Nanobody binding to a DUF5678 domain-containing protein

How does a binder cover a surface where oily side chains, charged groups and strand backbone lie side by side? Burying hydrocarbon is favorable, but a charge or backbone amide stripped of water needs a new partner. This is the problem posed by a site formed from helices and strands on a DUF5678 domain-containing protein from Candidatus Desantisbacteria.

The target sequence is: MTKPRKKSKRISNAEWIRRHLGELVDKHVGKYAIVANGEVFIGQDPVVLEEEAIRKHPGAKLTGLPIPRREDFQCAL

The starting nanobody is: QVQLVESGGGSVQAGGSLRLSCAASGSSFSPFLAGWFRQAPGKEREGVAALFVDDGMTYYANSVKGRFTVSLDNAKNTVYLQMNSLKPEDTALYYCAALLLVESSRGFPFFYFYWGQGTQVTVSA

Folding the sequences together gives this model.
């Protein structure tokens, strides 16, 4: 059997953040983001976000980001 | 912890060139996103150039496009800003900034944003 049943490749949490950094900066400046299994959890308190991410994605790797202001990345965004 | 250190600033006549360097002290430097910012007296800090390390995508402010080049030397773990055709209006304190993926006290990595202390570039007419 050479036919894989799962065709999508889940991108790394870091690559997810790269692809969505502009949106995060535009909409969520000053908040935190935590990414797990392609899902982002956004809010003011990273402890709460971690608990939420672990609950929904047990055992998943987590990656966090304090969302920067656009002026910190003006030319890259 | 991680500290970014810029070098290569100085004084130059208009039309001249300078190359700024940025490296981390105390640990290996493996940025996800690195960039250069500048601030002239009485002005707000502005982004100049940026590099996404994974795919090499670069971004430039319109005022420097075609004159400045941002790059990374993986062997030296150093980010550069090559500045050509310098103008008096390029005079500013230039800062390196980087988004690094660092293990946090929470037991998983966080991206943290780090700044250098700046290096002065002065371009005389």
């Amino acid at each position: 059997m050479t036919k894989p049943r799962k065709k999508s490749k889940r991108i790394s949490n870091a690559e997810w953040i790269r692809r969505h950094l502009g949106e995060l900066v535009d909409k969520h400046v000053g908040k935190y983001a935590i990414v797990a299994n392609g899902e982002v959890f956004i809010g003011q308190d990273p402890v709460v976000l971690e608990e939420e991410a672990i609950r929904k994605h047990p055992g998943a790797k987590l990656t966090g980001l304090p969302i920067p202001r656009r002026e910190d990345f003006q030319c890259a965004l | 912890q991680v500290q970014l250190v810029e070098s290569g600033g100085g004084s130059v006549q208009a039309g001249g060139s300078l190359r700024l360097s940025c490296a981390a002290s105390g640990s290996s430097f493996s940025p996800f996103l690195a960039g250069w910012f500048r601030q002239a007296p009485g002005k707000e800090r502005e982004g100049v150039a940026a590099l996404f390390v994974d795919d090499g995508m670069t971004y430039y402010a319109n005022s420097v496009k075609g004159r400045f080049t941002v790059s990374l030397d993986n062997a030296k773990n150093t980010v550069y800003l090559q500045m050509n055709s310098l103008k008096p209006e390029d005079t500013a304190l230039y800062y390196c900034a980087a988004l690094l993926l660092v293990e946090s006290s929470r037991g998983f990595p966080f991206f943290y944003f780090y700044w250098g202390q700046g290096t002065q570039v002065t371009v005389s007419a």

Structures and outcomes alike are computed, with each mutation's effect inferred from a predicted interface rather than measured. Numbering is sequential along each chain, not by an antibody scheme. All mutations are in the binder, and the residues they contact are the target's. Each variant is built on and compared with the working design, initially the starting nanobody.

1. What follows from p.Phe32Ile, p.Asp54Tyr and p.Pro109Phe? In CDR1, Phe32 rests on target Ala14 and Arg18; in CDR2, Asp54 sits near the like-charged Glu15; in CDR3, Pro109 shares a backbone hydrogen bond with Gly64. The variant is predicted to weaken binding greatly, and its position on the target is uncertain. Any relief of charge repulsion may be outweighed by losing an aromatic ring and proline's rigidity.

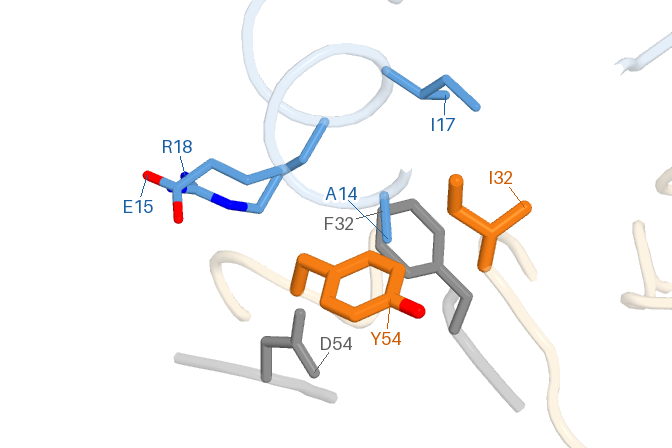
The sites of p.Asp54Tyr and p.Phe32Ile by target Ala14, Glu15, Ile17 and Arg18, with old side chains gray, new ones orange and target residues blue. Dashes in these pictures mark polar contacts in a single prediction; the description keeps to bonds found in a majority of the models.

2. How do p.Asp55Ile, p.Phe108Glu and p.Phe111Tyr fare? Asp55 forms a salt bridge with target Arg18, and Phe108 contacts Ile34, Glu50, Leu62 and Thr63. Phe111 lies against Ala14, Ile17, Thr63 and Leu65 while bonding backbone to backbone with Gly64. The variant underperforms badly in silico, with no reliable placement. Plausibly, it sacrifices an ion pair while bringing an acid toward target Glu50.

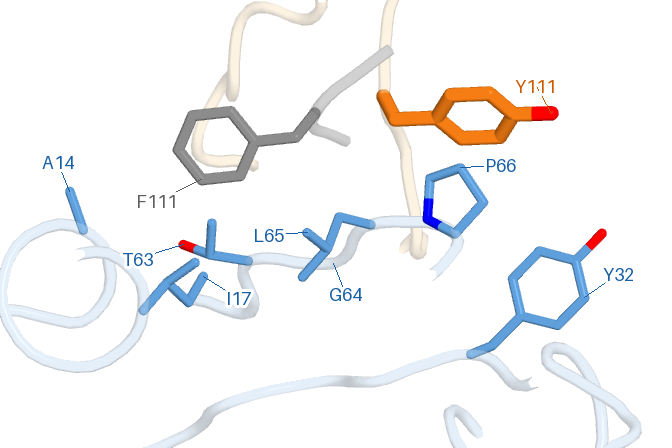
The p.Phe111Tyr site, with target residues including Ala14, Ile17, Thr63 and Leu65.

3. What about p.Tyr59Pro, p.Arg106Ser and p.Phe113Leu? Tyr59 covers target Cys75 and Ala76, Arg106 touches Val47 and pairs with Glu50, and Phe113 meets Asp72 and Phe73. Binding is predicted to weaken. No dependable arrangement emerges, though proline could well disturb the binder's strand at position 59.

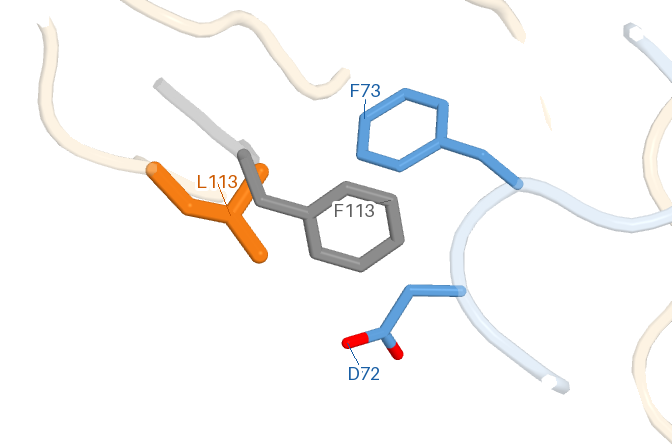
The p.Phe113Leu site beside target Asp72 and Phe73.

4. What do p.Phe52Leu, p.Pro109Glu and p.Phe113Asp do? Phe52 leans on target Arg18 and Leu21, Pro109 bonds to Gly64, and Phe113 contacts Asp72 and Phe73. The combination underperforms by a wide margin in silico and cannot be placed with confidence. Two rings disappear, and the new aspartate may be repelled by target Asp72.

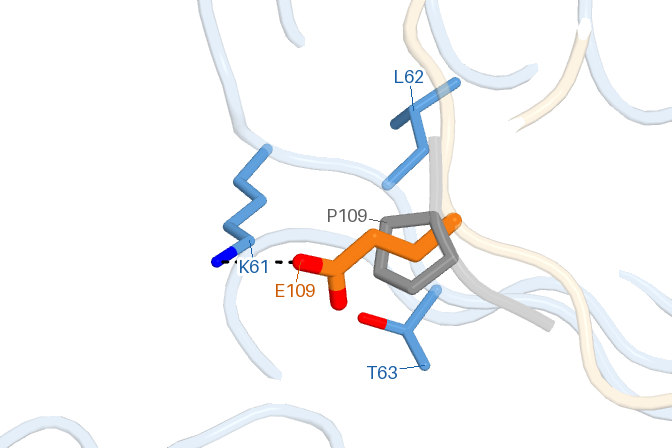
The p.Pro109Glu site with target Lys61, Leu62 and Thr63.

5. How does the interface respond to p.Phe32Trp, p.Ala50Met and p.Phe108Gly? Phe32 touches target Ala14 and Arg18, Ala50 faces Ala76, and Phe108 sits by Ile34, Glu50, Leu62 and Thr63. Much weaker binding is predicted, and the new contacts are unresolved. The larger residues might crowd their neighbors while glycine leaves a hydrophobic patch uncovered.

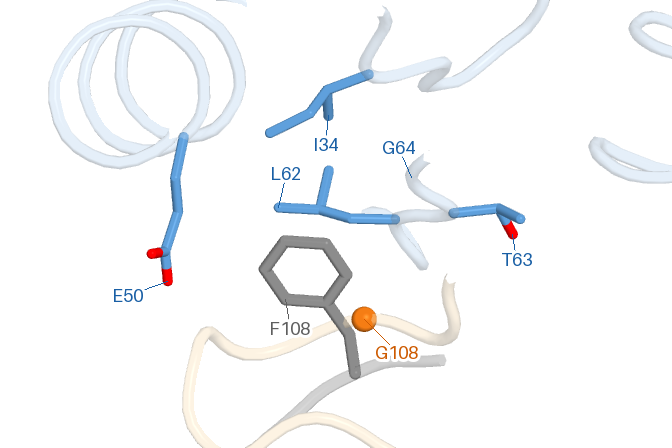
The p.Phe108Gly variant laid onto the earlier design's pose, near target Ile34, Glu50 and Leu62.

6. Where do p.Tyr59Leu, p.Leu101Phe and p.Phe108Tyr lead? Tyr59 contacts target Cys75 and Ala76, Leu101 only grazes Thr63, and Phe108 occupies the patch around Ile34 and Leu62. This variant also underperforms heavily in silico. Without a trustworthy model of the complex, the cause remains open.

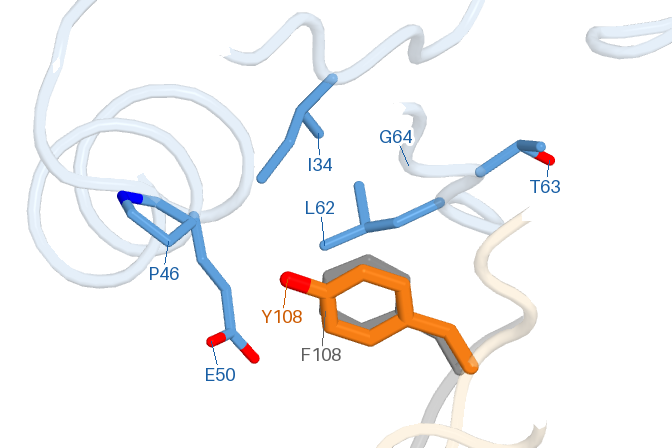
The p.Phe108Tyr site, with target residues including Ile34, Glu50 and Leu62.

7. What comes of p.Phe110Trp, p.Tyr112Lys and p.Phe113Asp? These CDR3 rings lie against target Gly64, Pro66, and the Asp72 and Phe73 pair, respectively. Together the mutations are predicted to weaken binding, and the binder finds no convincing position. Replacing two rings with charges may be costly, and tryptophan's own effect cannot be separated out.

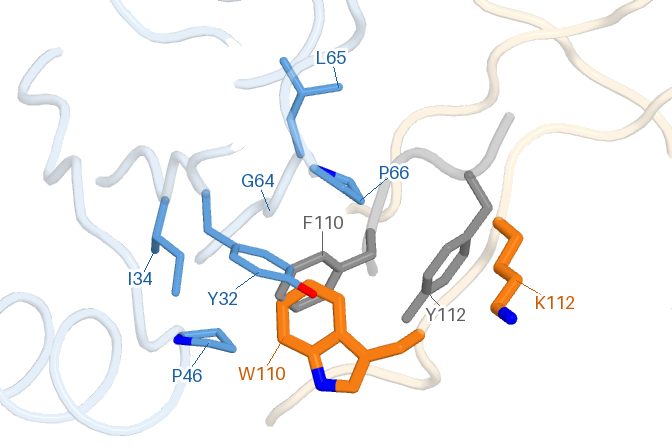
The variant with p.Phe110Trp and p.Tyr112Lys laid onto the earlier design's pose, near target Tyr32, Gly64 and Pro66.

8. What is the effect of p.Leu101Ala, p.Phe110Asn and p.Phe111His? Leu101 brushes target Thr63, Phe110 covers Gly64, and Phe111 reaches Ala14, Ile17, Thr63 and Leu65 and bonds to Gly64. The variant underperforms in silico. The binder shifts, Ala101 makes only glancing contacts, and neither Asn110 nor His111 keeps a steady partner. Binder Val102 now bonds to target Gly64, which suggests that the loop slips once its hydrophobic anchors turn polar.

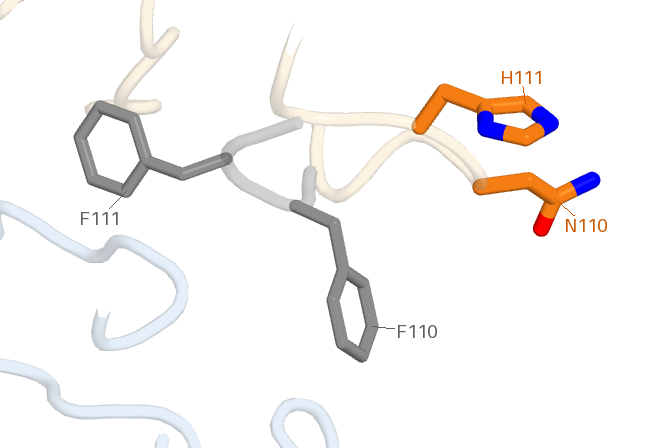
The p.Phe111His and p.Phe110Asn sites, with the old binder laid onto the new pose and no target residue close enough to draw.

9. How do p.Gly107Arg, p.Phe108Ile and p.Phe110Trp play out? Gly107 has no lasting contact, Phe108 meets target Ile34, Glu50, Leu62 and Thr63, and Phe110 touches just Gly64. This set is predicted to strengthen binding and becomes the working design. Arg107 reaches target Ile54, and Ile108 contacts Ile34, Glu50, Ile54 and Leu62. Trp110 spreads across Tyr32, Ile34, Pro46, Glu50, Gly64, Leu65 and Pro66, and hydrogen-bonds to Glu50. The broad indole probably suits this mostly hydrophobic surface, but credit belongs to the set, since tryptophan with other companions lost ground in variant 7.

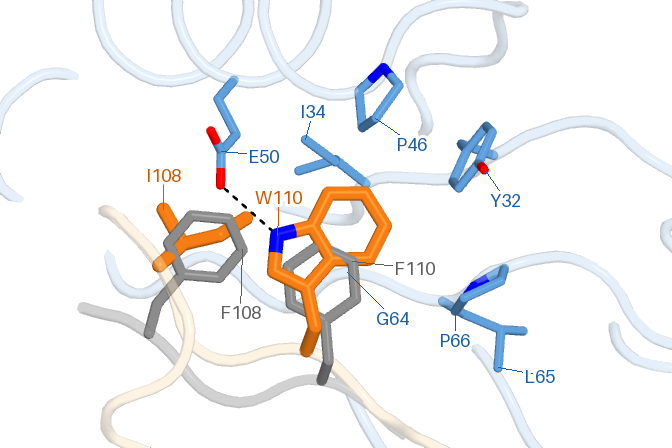
The p.Phe110Trp and p.Phe108Ile sites, with target residues including Tyr32, Ile34, Pro46 and Glu50.

10. What happens with p.Leu99Ile, p.Pro109Tyr and p.Trp110Ser? Leu99 touches target Leu65 and Phe73, Pro109 bonds to Gly64, and Trp110 spans the surface from Tyr32 to Pro66. The prediction is far weaker binding. Tyr109 adds a backbone bond to target Leu62, but Ile99 loses Leu65, Ser110 merely skims Gly64, and binder Arg106 parts from Glu50. The extra bond seemingly cannot repay so much lost burial.

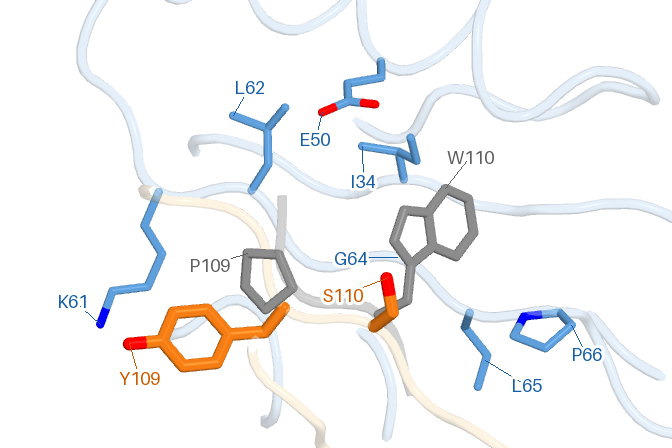
The p.Trp110Ser and p.Pro109Tyr sites, with target residues including Ile34, Glu50, Leu62 and Gly64.

11. What results from p.Tyr59Leu, p.Arg107Phe and p.Phe111Tyr? Tyr59 rests on target Ala76 and Arg107 on Ile54, while Phe111 contacts Ile17, Thr63 and Leu65 and bonds to Gly64. In silico, the variant underperforms severely. Leu59 hardly reaches Ala76, and Phe107 makes a backbone hydrogen bond to Glu50. Tyr111 gives up the old contacts for a faint one with Pro66, perhaps because that hydrophobic niche has no room or partner for a hydroxyl.

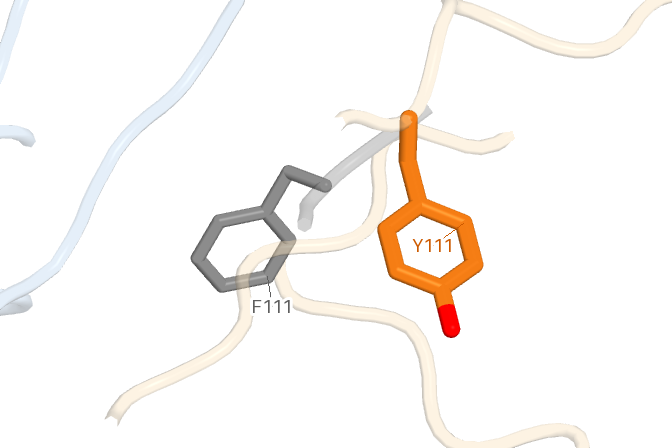
The p.Phe111Tyr site, with the old binder laid onto the new pose and no target residue near enough to draw.

12. How does the binder take p.Asp55Tyr, p.Leu99Tyr and p.Arg106Val? Asp55 pairs with target Arg18, Leu99 touches Leu65 and Phe73, and Arg106 pairs with Glu50. Binding is predicted to weaken sharply. Tyr55 lies against Ser12 and Ala14, Tyr99 trades Phe73 for Pro68, and Val106 has no stable contact. Both salt bridges vanish, as does one between binder Arg45 and target Asp72, and their combined loss may contribute.

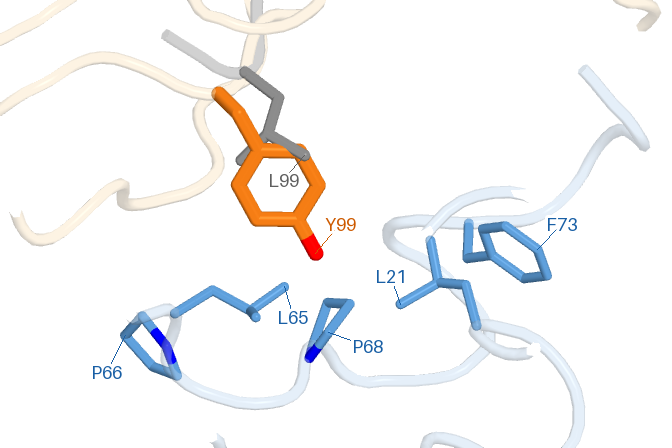
The p.Leu99Tyr site, with target residues including Leu65, Pro68 and Phe73.

13. What do p.Pro31Leu, p.Phe52Trp and p.Arg106Ser bring? Pro31 makes no steady contact, Phe52 leans on target Arg18, and Arg106 forms its salt bridge with Glu50. The variant outperforms the working design by a wide margin in silico and replaces it. Trp52 stays against Arg18, neither Leu31 nor Ser106 holds the target, and binder Phe111 regains Ala14. A larger ring may suit arginine's flat, charged end, and binder Arg107 now pairs with Glu50, perhaps making Arg106 dispensable. Still, the contacts do not fully explain so large a gain.

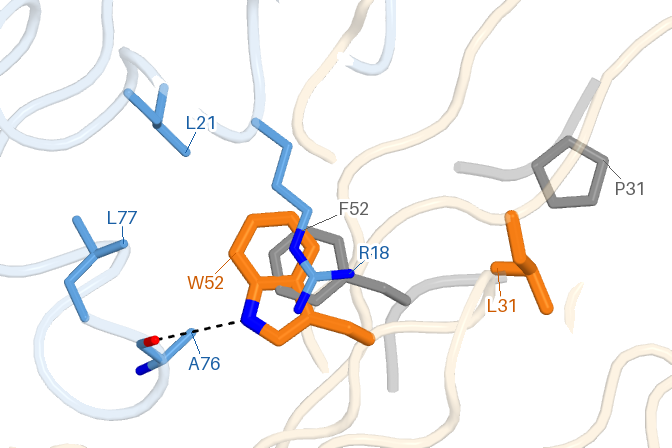
The p.Phe52Trp and p.Pro31Leu sites, with target Arg18, Leu21, Ala76 and Leu77.

14. What becomes of a variant with p.Asp55Tyr, p.Leu99Ser and p.Ile108Val? Asp55 pairs with target Arg18, Leu99 touches Phe73, and Ile108 contacts Glu50 and Leu62. It is predicted to weaken binding drastically, and its docking is uncertain. Losing an ion pair while shrinking two hydrophobic side chains is a plausible cause.

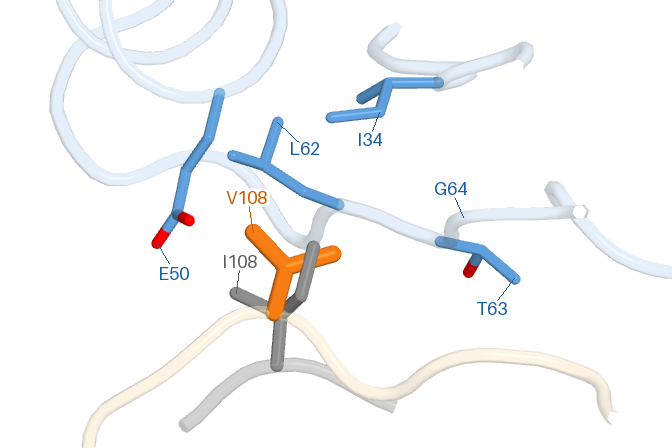
The p.Ile108Val site, with target residues including Ile34, Glu50 and Leu62.

15. What follows p.Phe32Ala, p.Val53Thr and p.Pro109Glu? Phe32 covers target Ala14 and Arg18, Val53 has no regular partner, and Pro109 bonds to Gly64. The result underperforms greatly in silico. Glu109 keeps that bond, adds one to Leu62 and touches Lys61 and Thr63, but neither Ala32 nor Thr53 engages the target. Uncovering the target helix, or loosening CDR3, may cost more than the added contacts return.

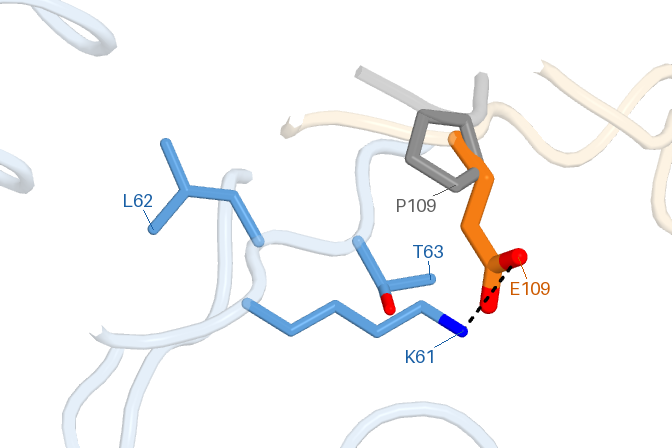
The p.Pro109Glu site alongside target Lys61, Leu62 and Thr63.

16. How do p.Phe32Ser, p.Phe111Leu and p.Phe113Ile compare? Phe32 contacts target Ala14 and Arg18; Phe111 meets Ala14, Ile17, Thr63 and Leu65; Phe113 meets Asp72 and Phe73. A steep weakening of binding is predicted. Ile113 keeps its partners, and Leu111 retains Thr63, Leu65 and the Gly64 bond. However, Leu111 misses Ala14 and Ile17, and Ser32 loses hold, so the smaller residues probably leave the target helix poorly covered.

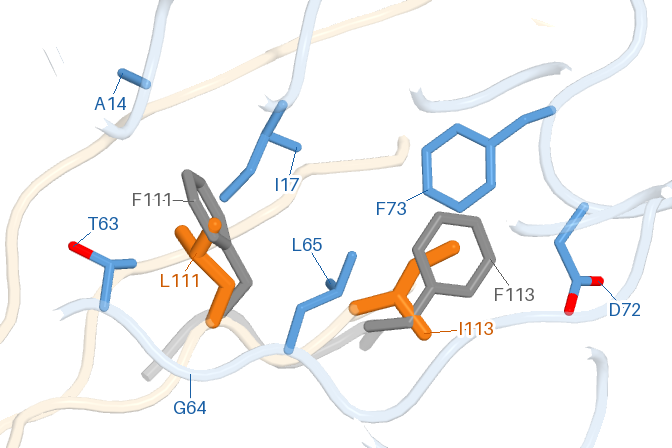
The p.Phe111Leu and p.Phe113Ile sites, with target residues including Ala14, Ile17, Leu65 and Phe73.

17. What is the result of p.Tyr59Ile, p.Ile108Lys and p.Phe113His? Tyr59 lies on target Cys75 and Ala76, Ile108 on Glu50 and Leu62, and Phe113 on Asp72 and Phe73. The variant underperforms in silico. Ile59 and His113 keep the same partners, while Lys108 gains a salt bridge to Glu50 and loses Leu62. An ion pair may be a poor substitute for hydrophobic contact here, though the other mutations could also matter.

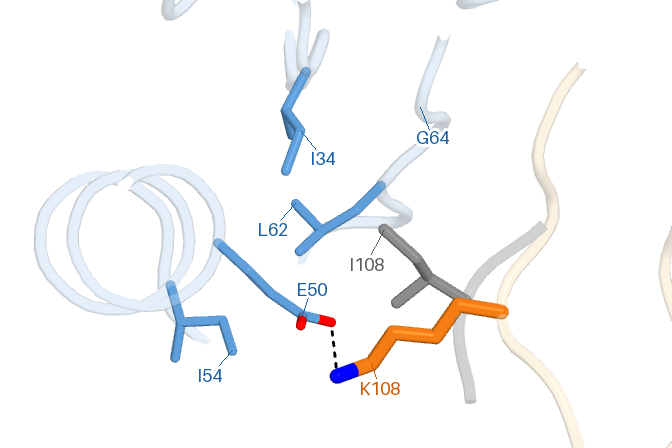
The p.Ile108Lys site, with target residues including Ile34, Glu50 and Leu62.

The best design overall is variant 13, which carries p.Gly107Arg, p.Phe108Ile and p.Phe110Trp from variant 9, plus p.Pro31Leu, p.Phe52Trp and p.Arg106Ser. It far outperforms the start in silico, and its interface is modelled with confidence.

Its sequence is: QVQLVESGGGSVQAGGSLRLSCAASGSSFSLFLAGWFRQAPGKEREGVAALWVDDGMTYYANSVKGRFTVSLDNAKNTVYLQMNSLKPEDTALYYCAALLLVESSSRIPWFYFYWGQGTQVTVSA

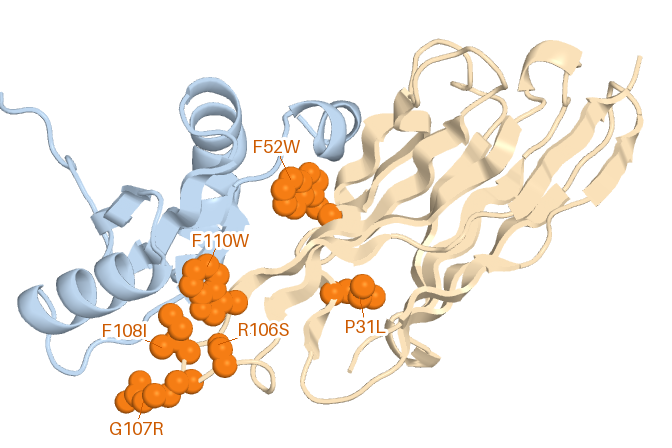
The whole final complex, with the target pale blue, the binder pale orange and side chains that differ from the start as orange spheres.

What does this target want? Because mutations always came in groups, each preference is an inference. The predictions favor a hydrophobic CDR3 segment along the target strand, with the backbones of binder Pro109 and Phe111 bonded to Gly64. They favor isoleucine at binder position 108 against Leu62, tryptophan at 110 over the surface around Tyr32, Ile34 and Pro46, and phenylalanine at 111 reaching Ala14, Ile17 and Leu65.

Around target Arg18, they favor aromatic rings at binder 32 and 52, with Asp54 and Asp55 supplying salt bridges, while binder Arg107 pairs with target Glu50. Binder Leu99 and Phe113 cover target Phe73, and Tyr59 covers Cys75 and Ala76. The predictions argue against small or polar replacements at binder 32, 110 and 111, even an added hydroxyl at 111, against charge at 108 or 113, and against giving up Asp55 or Pro109.